# Designing a nanobody against a bacterial response regulator

The target is a response regulator from Alphaproteobacteria, or possibly one domain of it: MKQTGQSALRVLVIEDETILAMELEDILEDLGHRVVGVAATVPQATQMIETMAHRIDAVVLDANLAGQFASSIADALAARNIPYIVASGYGPDDLRASGFDAPILSKPYHAHEIRDALLTLRRSDAG

The starting binder is a nanobody of 113 residues: QVQLQESGGGLVQAGGSLRLSCAASGNTSRVSVVGWYRQAPGKEREFVAAISRSGSANYADSVKGRFTISRDNAKNTVYLQMNSLKPEDTAVYYCASNMGLYWGQGTQVTVSS

Computed backbone of the complex, before any changes:
């Protein structure tokens, strides 16, 4: 049983690099959350959001997905009041991440960074 | 800090088998997912297989059914069993951990017809 006081979240992971998606799954499960899906492309992510919105409590979104800027995914999440956190490339200078209204994490991230970012989402009321 | 060392590469005839090893040392308690990648001359590095700490595995479509990834957590070692090798499997094979932060130096696999 996890020590933290955060309730289990159903999390969608949107990440095109397999090793990173698997690392995120391990981290999220260790934190007591459930990964409900993994999408590697913009069309795949859009379809999952459209069909599974009521089963998603939060999203971990890669800012650069298979060479595509992920702002359309962020717009779709915001439209449905689904909170998300953004993963970016190494360092704070990843320009693709700068347009998101969400917590931004730089690679390589650690379990405590994911935990802390997800806690900020719980403090926002879903509208 | 984690160090990764590949071994087991070599020259093999098409249809043959090789087993690669990726031994981790240093702060190995932080190693979770380990992945194998390969790079052929003039091509970009491509994903081959990865395995989680619990043993869940993922494979590139090009190697499914022929390659098997496994791990021995007590030895901090990940293995890639490569069967039914083809000339197009010729590449330098690298293991990686910690979201691509640590990479081995690579081991050459050459599959001759």
């Amino acid at each position: 049983m996890k020590q933290t006081g955060q309730s289990a979240l159903r999390v969608l992971v949107i990440e095109d690099e397999t090793i990173l998606a698997m690392e995120l799954e391990d981290i999220l499960e260790d934190l007591g959350h459930r990964v409900v899906g993994v999408a590697a492309t913009v069309p795949q992510a859009t379809q999952m959001i459209e069909t599974m919105a009521h089963r998603i409590d939060a999203v971990v979104l890669d800012a650069n997905l298979a060479g595509q800027f992920a702002s359309s995914i962020a717009d779709a999440l915001a439209a449905r009041n689904i909170p998300y956190i953004v993963a970016s490339g190494y360092g704070p200078d990843d320009l693709r991440a700068s347009g998101f209204d969400a917590p931004i994490l730089s690679k390589p991230y650690h379990a405590h960074e994911i935990r802390d970012a997800l806690l900020t989402l719980r403090r926002s009321d879903a509208g | 800090q984690v160090q990764l060392q590949e071994s087991g590469g070599g020259l093999v005839q098409a249809g043959g088998s090789l087993r690669l090893s990726c031994a981790a040392s240093g702060n190995t308690s932080r190693v979770s997912v380990v992945g194998w990648y390969r790079q052929a001359p003039g091509k970009e590095r491509e994903f081959v297989a990865a395995i989680s700490r619990s043993g869940s595995a993922n494979y590139a479509d090009s190697v499914k059914g022929r390659f098997t990834i496994s791990r021995d957590n007590a030895k901090n070692t990940v293995y890639l069993q490569m069967n039914s090798l083809k000339p197009e499997d010729t590449a330098v094979y690298y293991c990686a951990s910690n979201m691509g932060l640590y990479w081995g130096q690579g081991t050459q696999v050459t599959v001759s017809s």

The site on the target centers on a helix that mixes hydrophobic side chains (I19, L20, M22, L24, I27) with acidic ones (E23, D26, D30). E17 lies just before this helix, and a loop carrying P108, Y109 and H110 runs nearby.

At the start, the binder's CDR1 loop sets V33 against target I19, M22 and E23, and hydrogen-bonds through S32 to target D26. Framework residues Y37 and F47, with A50 and N58 of CDR2, cover target T18, I19 and M22, while M99 of CDR3 reaches target L20, E23 and Y109. Numbering is sequential along each chain and follows no antibody scheme.

All structures and outcomes here are computed predictions, with no experimental measurements behind them.

## 1. M99P

Does M99P improve predicted binding, or is it a liability? Neither; it is about neutral, and the starting design stays.

In CDR3, methionine rests against target L20, E23 and Y109, whereas proline finds no lasting partner. Binder Y37 gains a hydrogen bond to target E17, and binder S32 loses its bond to target D26. These contacts do not fully explain the tie.

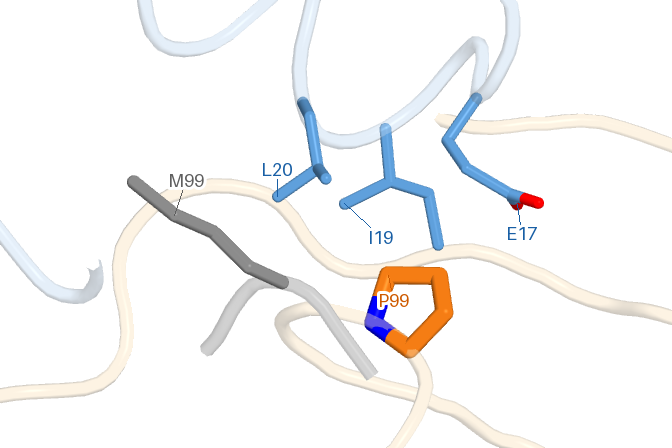
M99P near target E17, I19 and L20, with the old binder laid onto the new pose, the old side chain gray, the new one orange and target residues blue. Here and below, any dashes link polar atoms that lie close in one sampled model; the text counts only contacts that most of the models share.

## 2. G35N/N58R/L101N

True or false: G35N/N58R/L101N weakens predicted binding. True, it becomes far weaker, and the mutant is dropped.

Beforehand, N58 in CDR2 lies against target T18 and M22, G35 in CDR1 grazes target I19, and L101 in CDR3 has no regular contact. The mutant cannot be placed reliably on the target. Larger side chains at 35 and 58 may crowd the helix, but their effects cannot be separated.

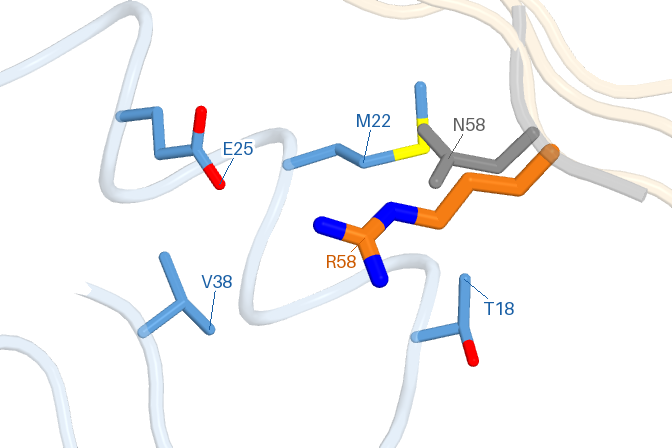
N58R beside target T18, M22, E25 and V38.

## 3. S52I/N98D/G100V

Is S52I/N98D/G100V predicted to bind more strongly than the best design so far? No, more weakly, so it is set aside.

S52 in CDR2 only brushes target M22 and D26. In CDR3, N98 skims target E23 and P108, and G100 has no settled partner. The mutant's binding position is uncertain, though an aspartate at 98 could plausibly repel target E23.

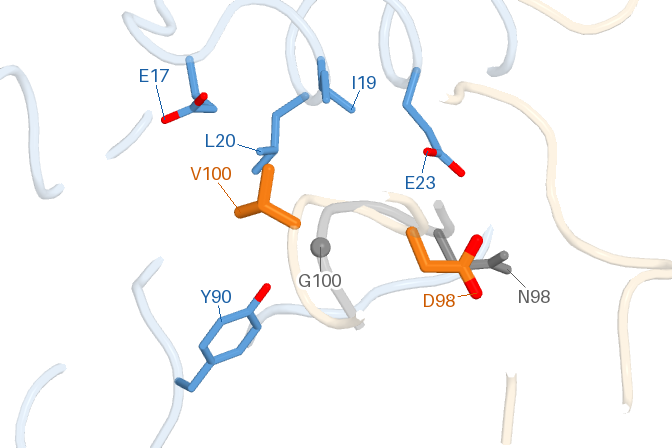
G100V and N98D with target E17, I19, L20 and E23.

## 4. A57T/N98R/G100E

Is A57T/N98R/G100E likely to hurt the interaction? No, it is predicted to help, and this mutant becomes the best design so far.

Where binder N98 made only glancing contact, R98 hydrogen-bonds to target H110 and the backbone of target Y109, and uses its own backbone to bond with target E23. Binder E100 now leans on target L20, although it sits near the like charge of target E17. Position 57 in CDR2 remains unengaged. A long, positive side chain suits this acidic site, but no mutant isolates the arginine's share of the gain.

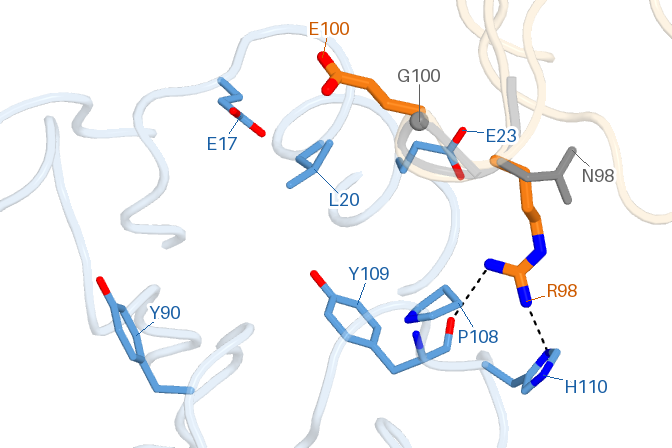
N98R and G100E among target E17, L20, E23, Y109 and H110.

## 5. R30E/V33I/M99W

True or false: R30E/V33I/M99W would outperform the best design so far. False, it is predicted to fall far short and is discarded.

Binder V33 sits on target I19, M22 and E23, binder M99 on target L20, P108 and Y109, and binder R30 just reaches target H110. No dependable complex emerges for the mutant. Enlarging two side chains that already meet the target may exceed the available room.

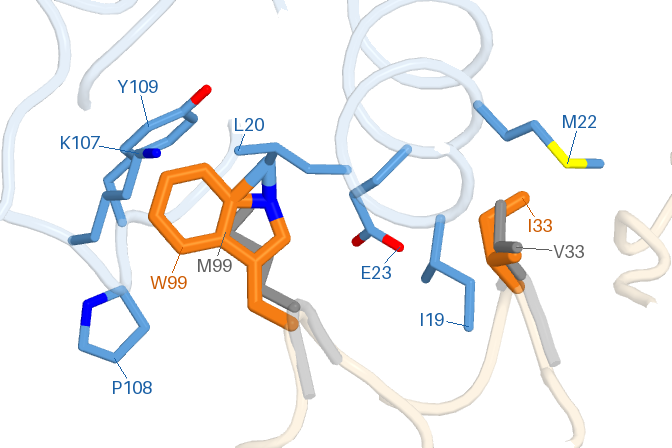
M99W and V33I with target I19, L20, M22, E23, P108 and Y109.

## 6. S52V/S97R/M99Y

Does S52V/S97R/M99Y improve modelled binding, or is it a liability? It is a large liability and is not kept.

Both binder serines make only light contact, S52 with target M22 and D26, and S97 with target E23. Arginine might seem a natural partner for that glutamate, yet the mutant has no clear binding position. Its bulk, together with a rigid ring replacing flexible M99, may keep CDR3 from settling.

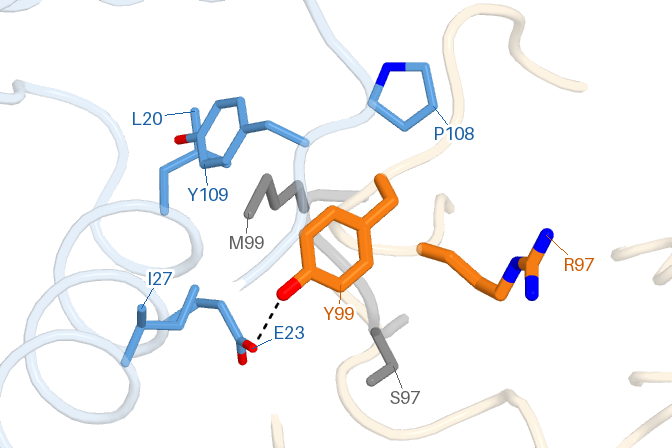
M99Y and S97R near target L20, E23, I27, P108 and Y109.

## 7. G35Y/N58M/R98H

True or false: G35Y/N58M/R98H makes the nanobody a weaker binder. True, it is predicted to be much weaker and goes no further.

Histidine is shorter than arginine and usually uncharged, so it may miss the bonds binder R98 makes to target Y109 and H110. Tyrosine at 35 adds a large ring near target I19, and the binder also gives up N58, which touches target T18. Without a trustworthy model of the complex, the cause stays uncertain.

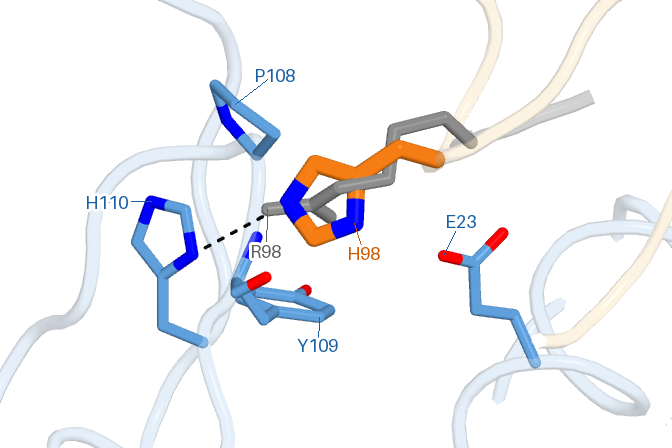
R98H with target E23, P108, Y109 and H110.

## 8. S56D

Is the S56D mutant a stronger binder than the best design so far? No, the two are predicted to be roughly equivalent, and serine stays.

Either residue at this CDR2 position merely grazes target M22, which suggests that the added charge has little to act on. Elsewhere, binder R98 loses its bond to the backbone of target Y109 and binder M99 leaves target P108, at no evident cost.

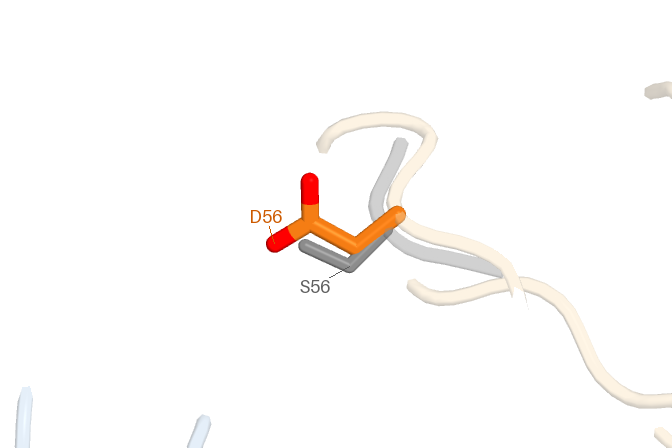
S56D, with no target residue close enough to be drawn.

## 9. S32K/S97Y/M99V

Is S32K/S97Y/M99V likely to harm binding? Yes, it is predicted to, and the mutations are left behind.

Binder M99 contacts target L20, P108 and Y109 and makes a backbone hydrogen bond to target E23. The shorter valine lies against target E17 and I19 instead, suggesting that CDR3 has shifted. Binder K32 only brushes target D30, and binder Y97 finds no stable partner. A new salt bridge from binder R98 to target E23 evidently does not compensate.

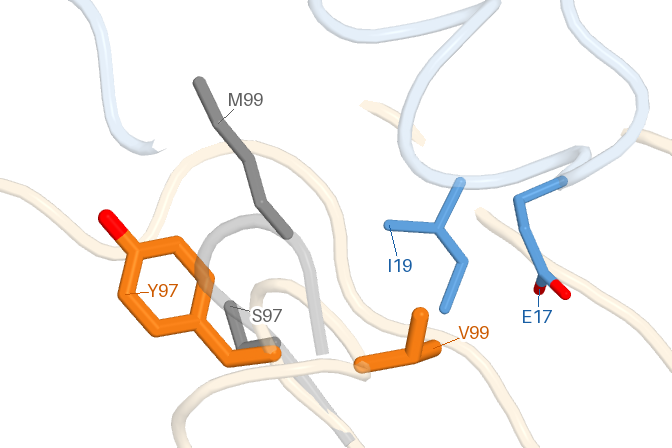
M99V and S97Y near target E17 and I19, with the old binder laid onto the new pose.

## 10. V33Q/G35R/S97P

True or false: V33Q/G35R/S97P would beat the best design so far. False, its computed binding is far poorer, and it is dropped.

Glutamine puts a polar group where binder V33 meets hydrophobic target I19 and M22. Arginine at 35 adds bulk and charge near target I19, and proline at 97 restricts the CDR3 backbone. Any of these could explain why the mutant has no convincing fit.

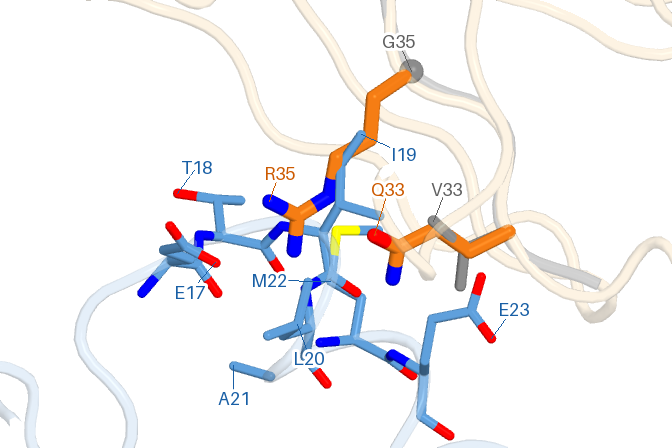
V33Q and G35R near target I19, M22 and E23, with the mutant laid onto the earlier design's pose.

## 11. V33M/R53H/R98L

Does V33M/R53H/R98L help predicted binding, or is it a liability? It is a severe liability, so the best design so far stands.

Binder R53 bonds through its backbone to target D26, and binder R98 bonds to target E23, Y109 and H110. Replacing both removes positive charge near an acidic surface, while methionine may be too long for position 33. These remain inferences, since the mutant's placement is unresolved.

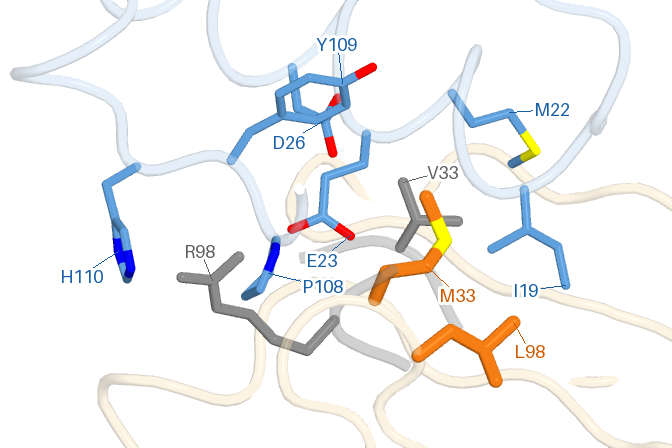
V33M and R98L with target I19, M22, E23, Y109 and H110.

## 12. L101D

True or false: L101D makes the nanobody a weaker binder. False, it is predicted to bind more strongly, and D101 is carried forward.

Leucine hardly reaches target P108, whereas aspartate rests against it. Binder Y37 and S97 gain hydrogen bonds to target E17 and E23 respectively, and binder F47 meets target I19. Meanwhile, binder R98 gives up its bonds to target Y109 and H110, and binder M99 leaves target P108. Aspartate has no special attraction to proline, so the benefit probably comes from a reseating of CDR3.

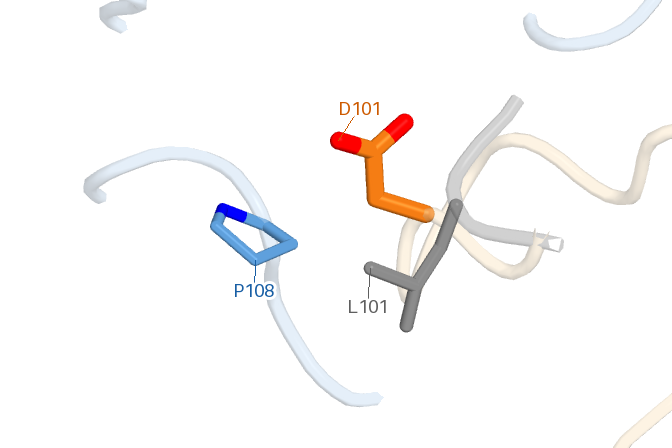
L101D beside target P108.

## 13. M99P

Is the M99P mutant, made in this newer background, a stronger binder than the best design so far? No, it is predicted to be far weaker, and methionine stays.

Binder M99 now nestles among target L20, E23, L24, I27 and Y109, and its backbone hydrogen-bonds to target E23 and the backbone of target Y109. Proline, lacking both the reach and a backbone NH, only skims target E23 and P108. Binder R30 and S97 also lose hydrogen bonds, although binder R98 gains a salt bridge to target E23. The same mutation is neutral in the starting design, probably because M99 does less there.

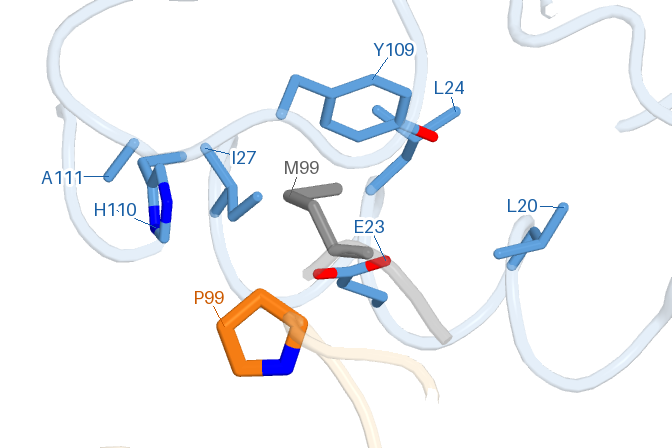
M99P with target L20, E23, L24, I27 and Y109.

## 14. V31I/S32T/S56T

Is V31I/S32T/S56T likely to hurt the interaction? No, it is expected to help, and it becomes the best design so far.

Like serine, binder T32 touches and hydrogen-bonds to target D26. Binder I31 still lacks a regular contact, and binder T56 still grazes target M22. The visible gain is remote: binder M99 now reaches target A111. These conservative mutations may steady the loops, but the contacts do not show which one matters.

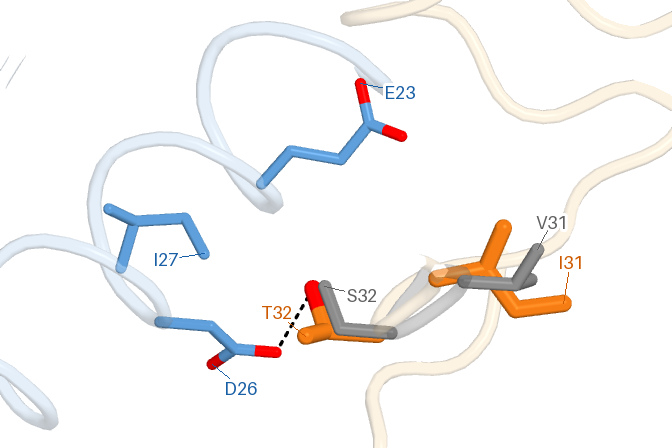
S32T and V31I near target E23, D26 and I27.

## 15. N58H/R98M/E100G

True or false: N58H/R98M/E100G would outperform the best design so far. False, it is predicted to underperform badly and is discarded.

By now binder R98 lies along target E17, I19 and L20 and forms a salt bridge with that glutamate. Methionine preserves the packing and the backbone bond to target E23, but cannot pair charges. Glycine at 100 loses the hydrogen bond and packing with target H110, and binder T32 loses its bond to target D26. These polar losses plausibly outweigh the added contact of binder H58 with target M22.

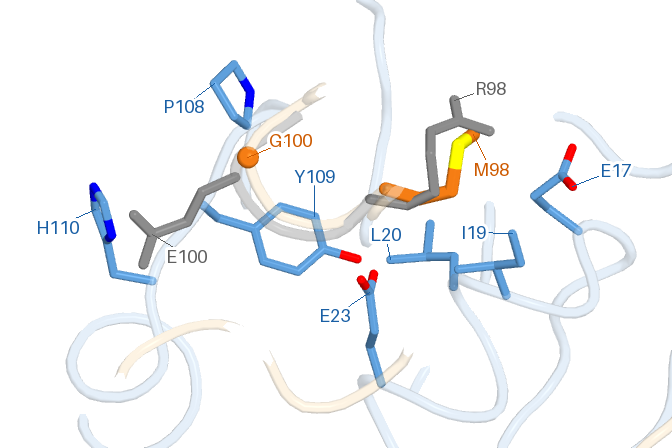
R98M and E100G with target E17, I19, L20, E23 and H110.

## 16. V33I/T56I/E100Y

Does V33I/T56I/E100Y improve computed binding, or is it a liability? It is a major liability and is not kept.

Binder I33 retains valine's partners and adds a backbone bond to target E23, while position 56 stays peripheral. Tyrosine at 100 lies on target P108, abandoning glutamate's bond to target H110. Binder R30 and T32 lose their bonds to target H110 and D26, and binder R98 gains a backbone bond to target K107 but comes near its positive charge. The lost hydrogen bonds may explain the drop, though no one mutation can be blamed.

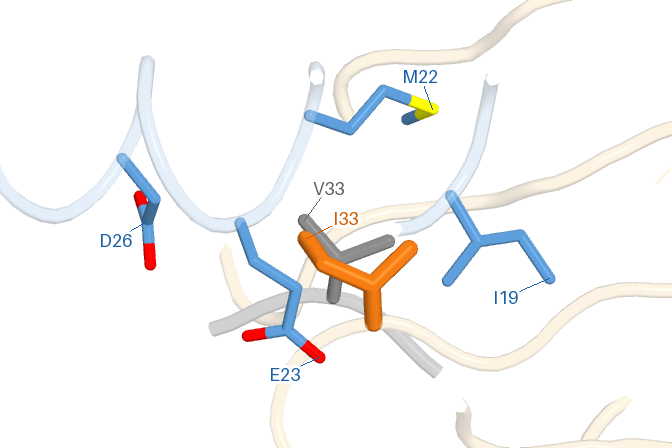
V33I against target I19, M22, E23 and D26.

## 17. R30I/T56I/E100L

True or false: R30I/T56I/E100L weakens predicted binding. True, it becomes weaker, and the mutant is set aside.

Binder R30 and E100 both hydrogen-bond to target H110, which their hydrocarbon replacements cannot do, although L100 does lie against target P108, Y109 and H110. Binder I56 remains marginal. Binder T32 loses its bond to target D26, and binder M99 and D101 slip off target A111 and P108. Hydrophobic contact seems a poor substitute for polar bonds at this edge.

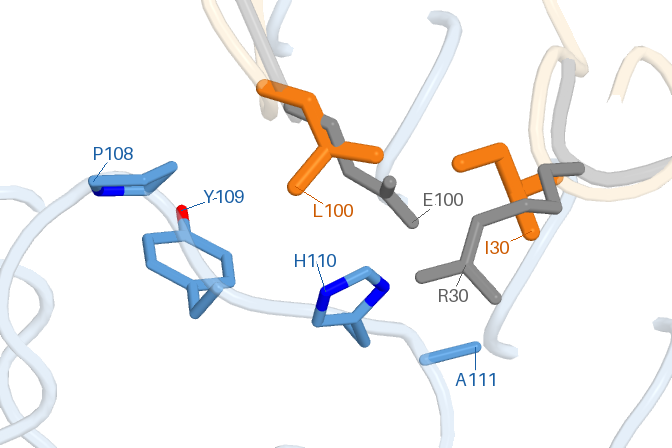
E100L and R30I with target P108, Y109, H110 and A111.

## 18. A96L/M99Y/E100Y

Is A96L/M99Y/E100Y a stronger binder than the best design so far? No, it is predicted to be far weaker and is dropped.

Binder L96 gains packing with target I19, but binder V33 loses it. Tyrosine at 99 meets target L20, Y90, K107 and P108, giving up methionine's backbone bonds and its place by target L24 and I27. Binder Y100 has no lasting contact, and binder R30 and T32 lose their hydrogen bonds. The larger side chains probably displace CDR3, and a new bond from binder R98 to target H110 does not make up for it.

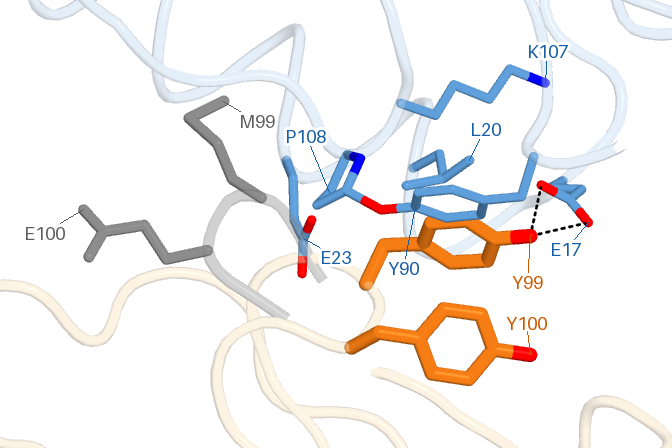
M99Y and E100Y near target L20, Y90, K107 and P108, with the old binder laid onto the new pose.

## What does this target want from a binder?

The best design overall comes from mutant 14. It carries V31I/S32T/S56T/A57T/N98R/G100E/L101D and is predicted to bind far better than the start, with a confidently modelled interface.

Its sequence is: QVQLQESGGGLVQAGGSLRLSCAASGNTSRITVVGWYRQAPGKEREFVAAISRSGTTNYADSVKGRFTISRDNAKNTVYLQMNSLKPEDTAVYYCASRMEDYWGQGTQVTVSS

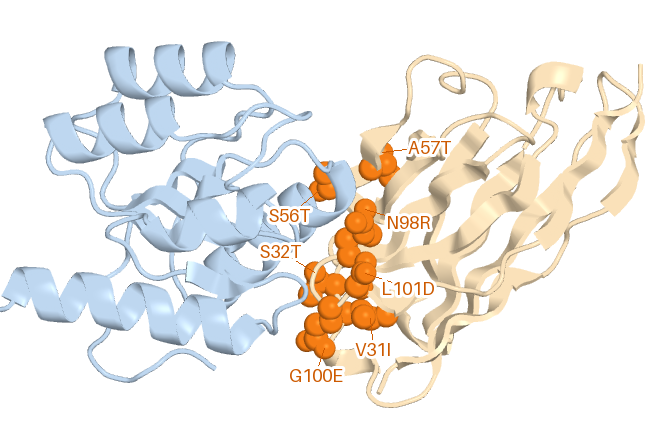
The whole final complex, with the target pale blue, the binder pale orange and side chains that differ from the start as orange spheres.

The predictions favor a CDR3 that spans the target's helix and neighboring loop. Binder M99 has the clearest support, with a flexible hydrophobic side chain among target L20, L24, I27, Y109 and A111, and a backbone free to hydrogen-bond. Around it, binder R98 pairs with target E17, small polar S97 bonds to target E23, and E100 bonds to target H110. At 101, aspartate does better than leucine beside target P108.

They also favor compact binder V33 and A50 over target I19 and M22, with aromatic Y37 and F47 and polar N58 covering target E17, T18 and I19. At the rim, binder R30 and T32 hydrogen-bond to target H110 and D26, and binder R53 forms a salt bridge with target D30.

The predictions disfavor proline at binder position 99 once that residue is fully engaged. Mutants also fare worse with valine or aromatic rings at 99, larger residues at 33, 35 or 97, or the loss of R98 or E100. Those changes all come in combinations, so they are cautions rather than proven effects of single mutations.